# Mutating a minibinder against a Nocardiaceae protein

The target is an unannotated protein from the Nocardiaceae, and the sequence used here may be a single domain of it.

Target sequence: MDIEERREDIIWRVVTKYCELRGSESALDRPSAYILLDGIFQRALLHHLAGNTSEVDAARAQLTAAFALLDLPNVTTS

The binder is a 94-residue minibinder with this starting sequence: MISKERKEKRIKKLRKLLKEFEDLIKKLKKNPSAKELYIDAKEAFKKIKYYVDKAEKDEELTEEDFDKIEEILASKIIMHDMLFDVLQEIEELN

Predicted structure:
Amino acid sequence: MDIEERREDIIWRVVTKYCELRGSESALDRPSAYILLDGIFQRALLHHLAGNTSEVDAARAQLTAAFALLDLPNVTTS
Amino acid sequence: MISKERKEKRIKKLRKLLKEFEDLIKKLKKNPSAKELYIDAKEAFKKIKYYVDKAEKDEELTEEDFDKIEEILASKIIMHDMLFDVLQEIEELN
């Protein structure tokens, strides 16, 4: 498994675990979730390297919002 | 080429980041929902530590070489830390 596949795999496994804990299913497929979430991580990295602590904190809030978007209503296992 | 003094500063920063990553891994170990993050973080730490150890002994490194190592390490720390925060928040709601 190369580096890119591994990064996408670990992100997807966390999405799956998050939805499991919420009792839901992801509204996005694996590649779409990866594009969304990895973009947030890349922005957080740039701000971290620049010493912009407040922008890193903003990126954390964006991640929380992104996971909330993945956990769409109307998809219940009941 | 990187000067000796500059190299020592780059290695010291990388060692500090490795310590931060190690501390995060200890937190991941304590959370069963983070099992897969923990496994990935341990593997990444081992590989990155190997590169930092190798870089400390290598006299032909450039600033770009250190930039690449630092970016990979910082990227892993940030990703694992931020994903862990998400999992912790949802566990506290349940």

The site on the target is almost entirely helical. It includes nonpolar and aromatic residues such as Ile10, Val14, Tyr18, Phe41, Leu45, Leu63 and Phe67, along with the basic Arg7, Arg13 and Arg60. The binder faces it with helices 2 and 3.

Each design is made from the parent sequence, meaning the best one found up to that point. All structures and outcomes come from computation, and none has been measured in an experiment.

## Leu37Gln + Leu83Glu

The Leu37Gln + Leu83Glu form of the binder is predicted to grip the target far less tightly. In the parent sequence, Leu37 on helix 2 rests against target Ile10, and Leu83 on helix 3 meets target Val14, Phe41 and Phe67. The mutant cannot be placed reliably on the target. Burying a carboxylate among nonpolar groups is probably costly, though either mutation could contribute. Both leucines stay.

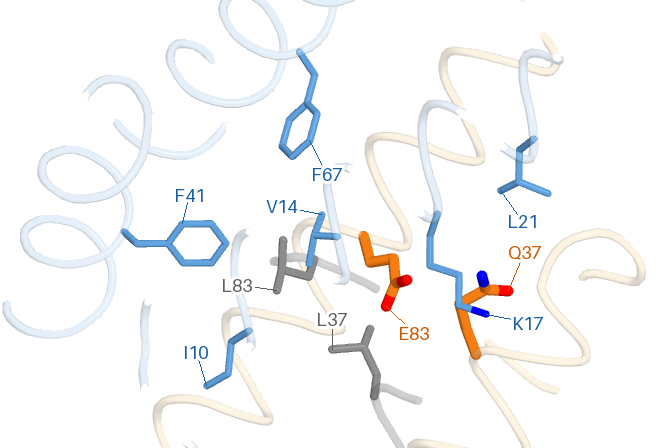
Leu37Gln + Leu83Glu near target Ile10, Val14, Phe41 and Phe67, with old side chains in gray, new ones in orange and target residues in blue. Only one of the repeated predictions is pictured each time, with dashes for its possible hydrogen bonds; the text goes by what most predictions agree on, which may be fewer bonds.

## Met82Trp

The predicted consequence of Met82Trp is strengthened binding. Met82, on helix 3, lies against target Phe41, Ala44, Ala59, Arg60 and Leu63. Tryptophan keeps these partners and also reaches target Val56. The broad indole ring seems to fill this mostly nonpolar patch better, outweighing the loss of a salt bridge between binder Asp81 and target Arg60. This design becomes the parent sequence.

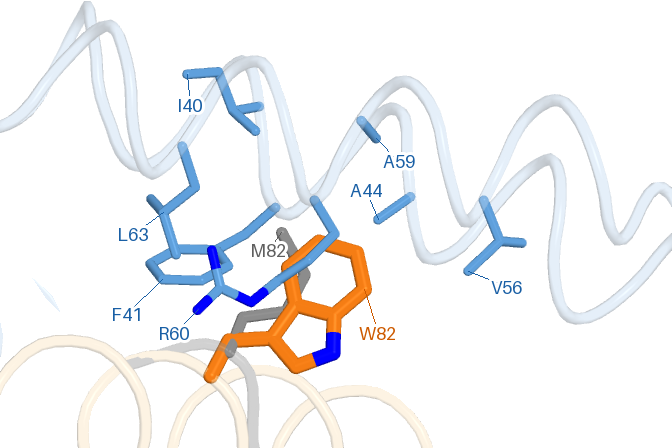
Met82Trp among target Phe41, Ala44, Val56, Ala59, Arg60 and Leu63.

## Glu43Lys + Ile78Val

What Glu43Lys + Ile78Val does is sharply reduce predicted binding. Glu43 on helix 2 pairs with target Arg6, whereas lysine, which shares arginine's charge, finds no lasting partner. On helix 3, the shorter Val78 keeps target His48 but trades Ala44 and Leu45 for Phe41. Binder Tyr51 gains contacts at the target's N-terminus while Ser75 and Leu83 lose some, suggesting a shifted fit. Neither mutation is kept.

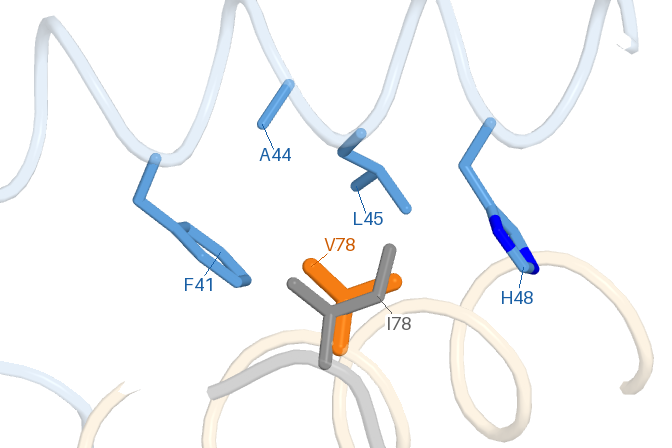
Ile78Val beside target Phe41, Ala44, Leu45 and His48.

## Glu71Ser

As for Glu71Ser, the modelled binder ends up binding about as well as before. Glu71 on helix 3 leans on target Leu49, while serine only grazes Leu45 and Leu49. That packing appears to contribute little, and the parent sequence is unchanged.

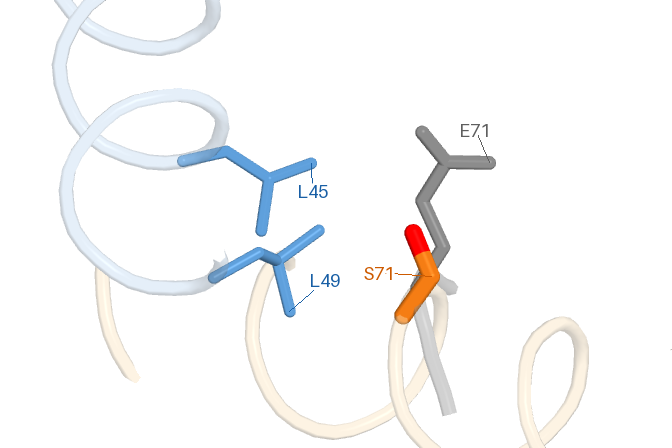
Glu71Ser near target Leu45 and Leu49.

## Glu71Thr + Ser75Gly

One would expect the Glu71Thr + Ser75Gly variant to bind about as tightly as the parent sequence. Threonine maintains the contact with target Leu49. A turn along helix 3, glycine gives up serine's hydrogen bond to target Arg7 and most of its contact with Leu45. Binder Asp85 loses its salt bridge, while Tyr51 and Ile72 pick up target Met1, so gains and losses may cancel. The pair is not carried forward.

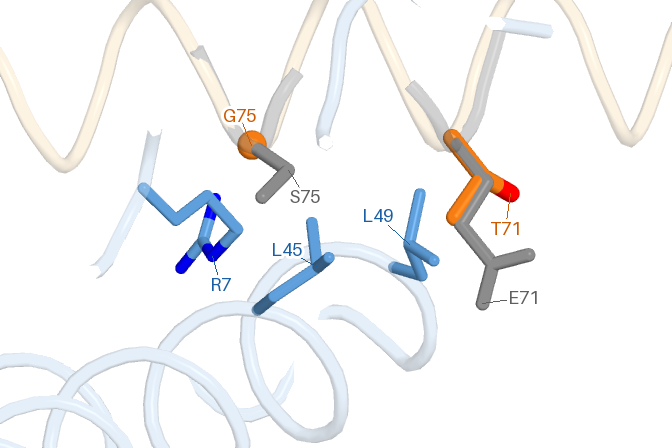
Glu71Thr + Ser75Gly with target Arg7, Leu45 and Leu49.

## Trp82Asp + Asn94Trp

The Trp82Asp + Asn94Trp form is computed to hold the target much more loosely. Before, Trp82 covers the patch around target Phe41 and Leu63, and the C-terminal Asn94 hydrogen-bonds to the backbone of target Leu21. Afterward, no dependable bound arrangement emerges. A small charged group in place of the ring is a likely cause, although the mutations are not separated here. Both are discarded.

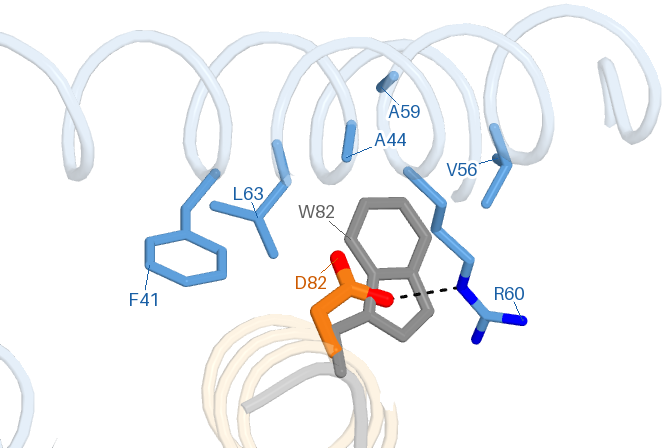
Trp82Asp among target Phe41, Ala44, Val56, Arg60 and Leu63.

## Val86Tyr + Asn94Trp

The consequence of Val86Tyr + Asn94Trp is greatly weakened binding in the prediction. Val86 on helix 3 sits against target Tyr18, Leu63 and Phe67. Tyrosine retains them and adds hydrogen bonds to target Thr64, while Trp94 loses the bond to target Leu21 and makes no stable contact. The cost may lie in crowding at position 86, in the altered terminus, or in both. The parent sequence stands.

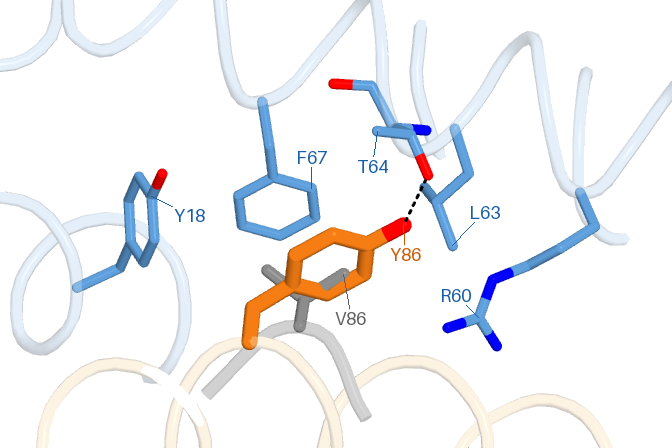
Val86Tyr beside target Tyr18, Leu63, Thr64 and Phe67.

## Asp40Trp + Ser75Tyr

What Asp40Trp + Ser75Tyr does, basically, is cut expected binding by a wide margin. On helix 2, position 40 moves from target Ile10 to Arg13. Tyr75 lies against target Arg7 and Phe41 without serine's hydrogen bond, and binder Trp82 loses touch with Phe41. The added bulk may disturb the seating of helix 3. Neither mutation is adopted.

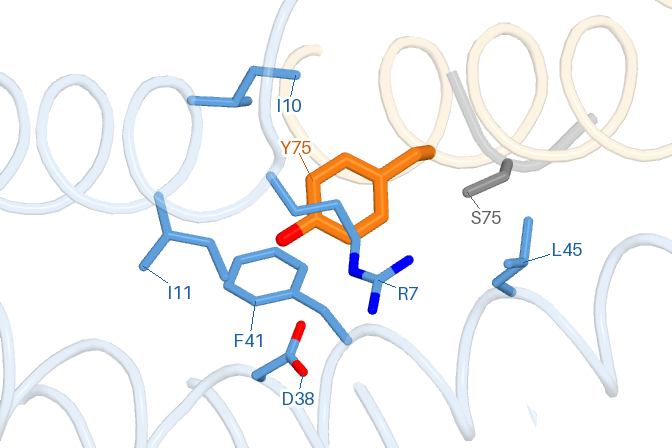
Ser75Tyr near target Arg7, Ile10, Phe41 and Leu45.

## Ser75Tyr + Leu87Tyr

With Ser75Tyr + Leu87Tyr, the binder ends up with far worse predicted binding. Here Tyr75 contacts target Arg7, Phe41, Gln42 and Leu45 and hydrogen-bonds to Asp38. Further along helix 3, Tyr87 keeps target Val14 and Lys17 but loses Tyr18, and binder Val86 comes away from target Leu63. Both Tyr75 designs lose packing elsewhere, hinting that the ring is too large, though it is never tested alone. This design is dropped.

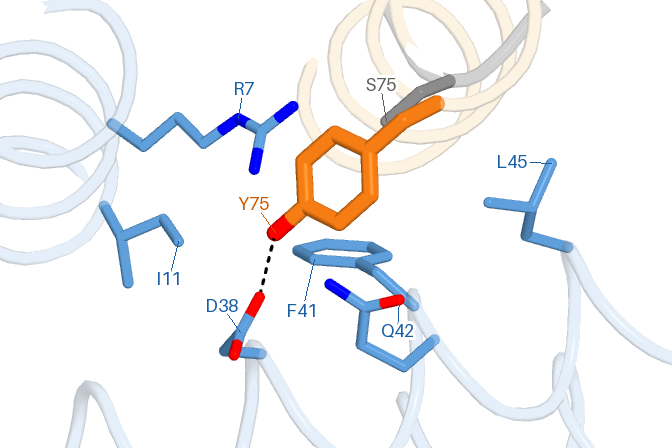
Ser75Tyr with target Arg7, Asp38, Phe41, Gln42 and Leu45.

## Trp82Gln + Leu83Met

One would expect the Trp82Gln + Leu83Met variant to bind more weakly than the parent sequence. Gln82 hydrogen-bonds to the backbone of target Val56 and touches Arg60, but gives up Phe41, Ala44, Ala59 and Leu63. Met83 exchanges target Phe67 for Ile11. The lost nonpolar coverage probably outweighs gains elsewhere, including the restored salt bridge from binder Asp81 to target Arg60. Trp82 and Leu83 remain.

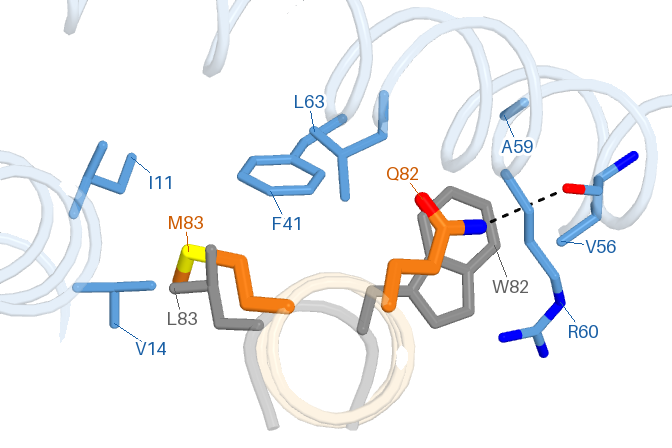
Trp82Gln + Leu83Met among target Ile11, Val14, Phe41, Val56 and Arg60.

## Leu87Met + Glu91Phe

The Leu87Met + Glu91Phe form has a much weaker predicted grip on the target. Met87 still meets target Val14 and Lys17 but no longer Tyr18. Glu91, late in helix 3, only brushes target Leu21, and phenylalanine finds no consistent partner, presumably leaving its ring exposed. Binder Ser75 also loses its bond to target Arg7. The effects cannot be apportioned, and neither mutation is retained.

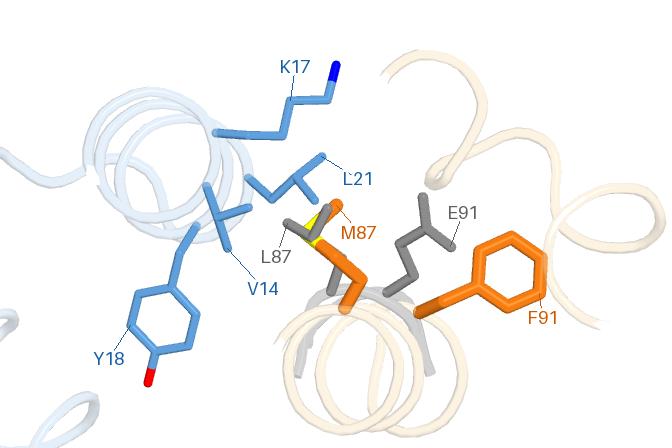
Leu87Met + Glu91Phe near target Val14, Lys17, Tyr18 and Leu21.

## Glu91Leu

The computed consequence of Glu91Leu is severely weakened binding. Both side chains merely skim target Leu21, so the contacts do not explain the result. A longer-range benefit of the negative charge would fit this design and the one containing Glu91Phe, but that is conjecture. Glu91 stays.

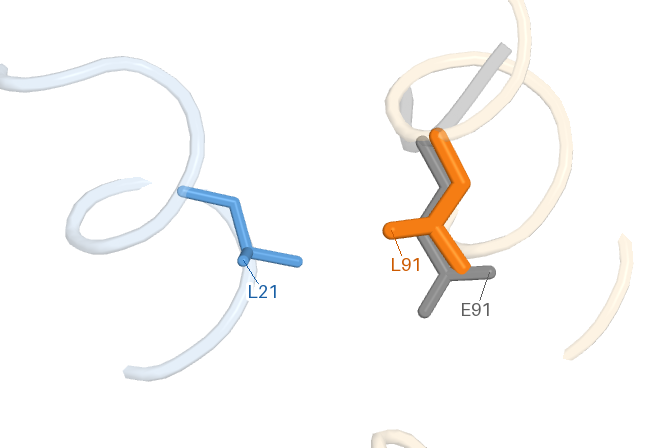
Glu91Leu beside target Leu21.

## Asp85Glu + Ile90Val

What Asp85Glu + Ile90Val does is leave predicted binding roughly as it was. On helix 3, Glu85 preserves the salt bridge to target Arg60, and Val90 touches target Tyr18, Leu21 and Arg22 just as isoleucine does. These conservative replacements seem to do the same jobs, and the parent sequence is kept.

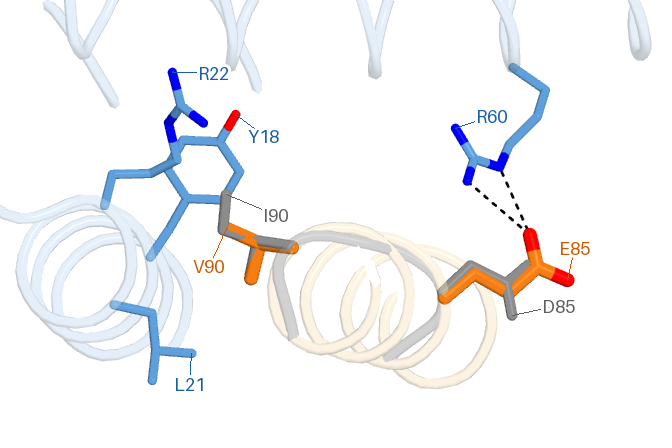
Asp85Glu + Ile90Val with target Tyr18, Leu21, Arg22 and Arg60.

## Asp85Pro

As for Asp85Pro, the binder is predicted to end up binding far worse. Proline loses the salt bridge to target Arg60, although binder Asp81 takes it over, and binder Met79 parts from target Ile11. The Asp85 bridge also disappears in Glu71Thr + Ser75Gly at no net cost. Distortion of helix 3 is therefore the likelier cause, since proline lacks the amide hydrogen needed for helical hydrogen bonding. The mutation is rejected.

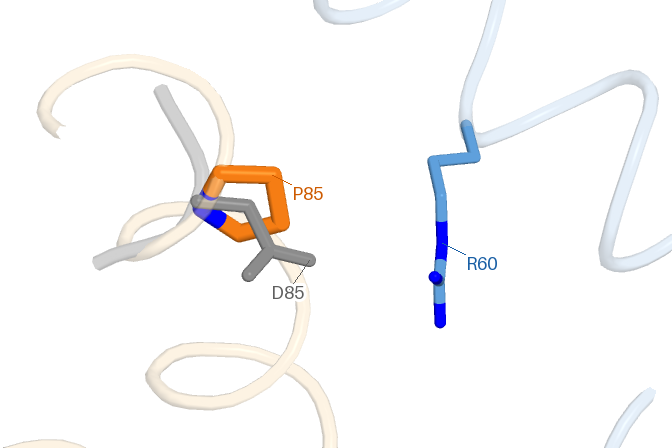
Asp85Pro beside target Arg60.

## Asp85Glu

One would expect Asp85Glu alone to bind about as tightly as the parent sequence. Either acid forms the salt bridge with target Arg60, whose flexible side chain can presumably adjust to the extra methylene. With no clear gain, Asp85 is retained.

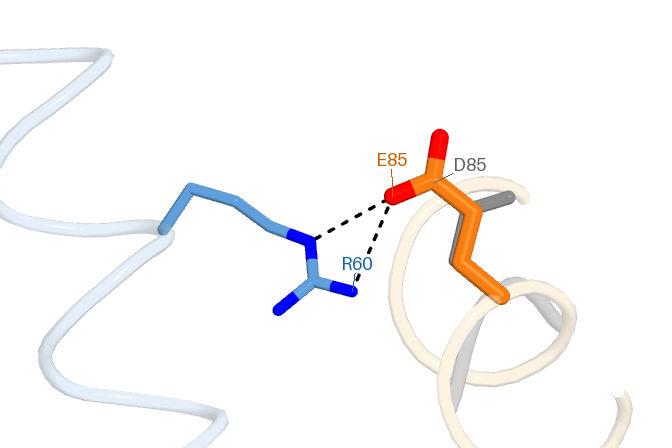
Asp85Glu beside target Arg60.

## Ile78Thr

The Ile78Thr form is modelled as gripping the target far less tightly. Ile78 nestles against target Ala44, Leu45 and His48, whereas threonine touches only Phe41. Binder Ser75, Met79 and Leu83 lose contacts with target Arg7, Ile11 and Phe41, respectively, and new contacts with target Met1 and Thor64 evidently do not compensate. Together with the Ile78Val design, this suggests that isoleucine's full nonpolar bulk helps seat the helix. Ile78 stays.

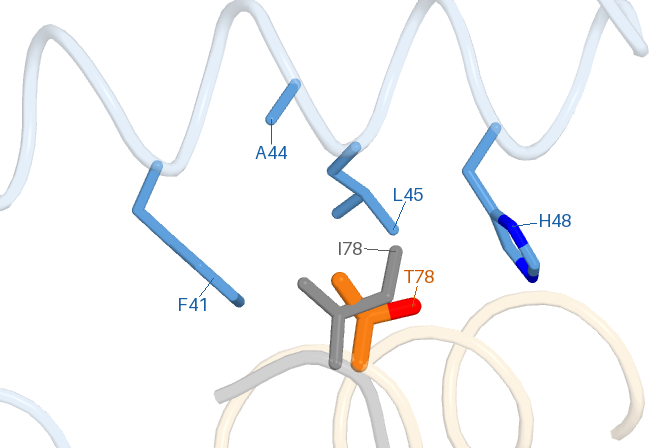
Ile78Thr near target Phe41, Ala44, Leu45 and His48.

## Glu36Asp + Ser75Gly

The expected consequence of Glu36Asp + Ser75Gly is strengthened binding. On helix 2, Asp36 keeps glutamate's packing and salt bridge with target Arg13. Gly75 loses the hydrogen bond to target Arg7 and scarcely reaches Leu45. These contacts do not account for the gain. A shorter acid may be cheaper to hold in place, but Glu36Asp is not tested alone, and Ser75Gly otherwise appears only in a neutral pair. Both mutations join Met82Trp in the parent sequence.

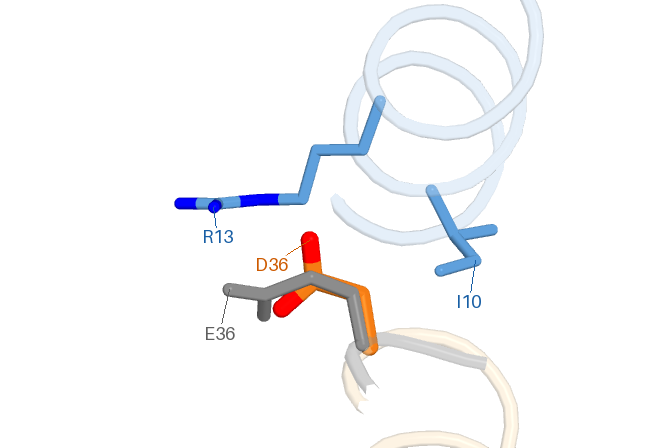
Glu36Asp near target Ile10 and Arg13.

## Ile72Met + Ile90Trp

What Ile72Met + Ile90Trp does is greatly reduce computed binding. On helix 3, Met72 touches target Ile3 as isoleucine does, while Trp90 keeps target Leu21 and Arg22 but loses Tyr18. The indole may be too large for a spot that accepts isoleucine or valine, though Met72 could share the blame. Neither mutation is carried forward.

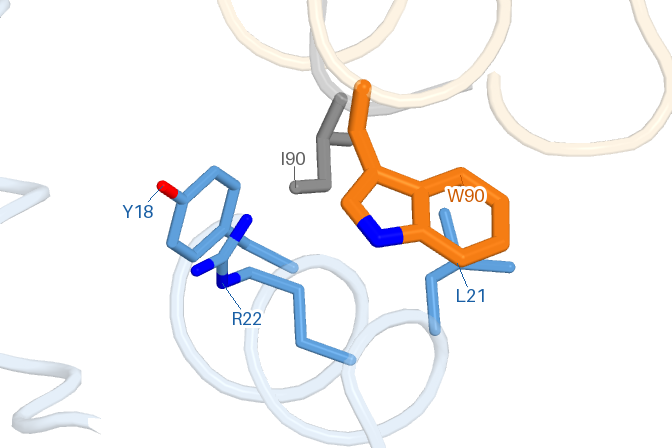
Ile90Trp beside target Tyr18, Leu21 and Arg22.

## Val86Gln

As for Val86Gln, the binder ends up with about the same predicted affinity. Glutamine keeps valine's contacts with target Tyr18, Leu63 and Phe67 and adds a hydrogen bond to Thor64. Any benefit may be offset elsewhere, as binder Met79 leaves target Arg7 and binder Glu89 loses its salt bridge with target Arg60. The parent sequence keeps Val86.

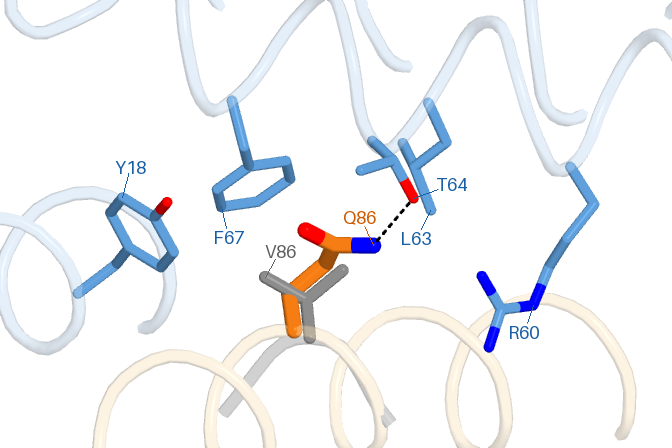
Val86Gln among target Tyr18, Arg60, Leu63, Thr64 and Phe67.

## Glu36Asp + Ser75Gly + Met82Trp

The best design overall carries Glu36Asp + Ser75Gly + Met82Trp. It is predicted to bind far better than the starting design, and its interface is modelled with confidence.

Final sequence: MISKERKEKRIKKLRKLLKEFEDLIKKLKKNPSAKDLYIDAKEAFKKIKYYVDKAEKDEELTEEDFDKIEEILAGKIIMHDWLFDVLQEIEELN

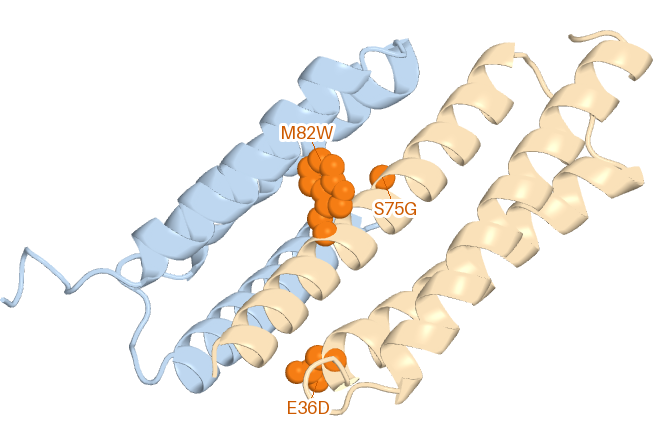
The whole final complex, with the target in pale blue, the binder in pale orange and the side chains that differ from the start as orange spheres.

The predictions favor a nonpolar face along binder helix 3. They prefer isoleucine at 78, against target Ala44, Leu45 and His48, and a large aromatic at 82, where tryptophan spans the patch from target Phe41 to Val56. Met79, Leu83 and Leu87 continue this face with medium-sized hydrophobic side chains. Around target Tyr18, binder position 86 accepts valine or glutamine, and position 90 isoleucine or valine.

Around that face, the favored designs set acids opposite target arginines, with Asp36 facing Arg13 and Glu89, or either acid at 85, facing Arg60. They keep position 75 small and retain Glu91 despite its slight contact, while position 71 tolerates small polar residues.

The predictions argue most directly against threonine at 78, proline at 85 and leucine at 91. Less certainly, because the evidence comes from paired mutations, they disfavor charged or polar groups at 82 and 83, lysine at 43, and bulky aromatics at 75, 86, 87 and 90. The one enlargement predicted to help, at position 82, reaches more nonpolar surface while keeping all of that residue's existing partners.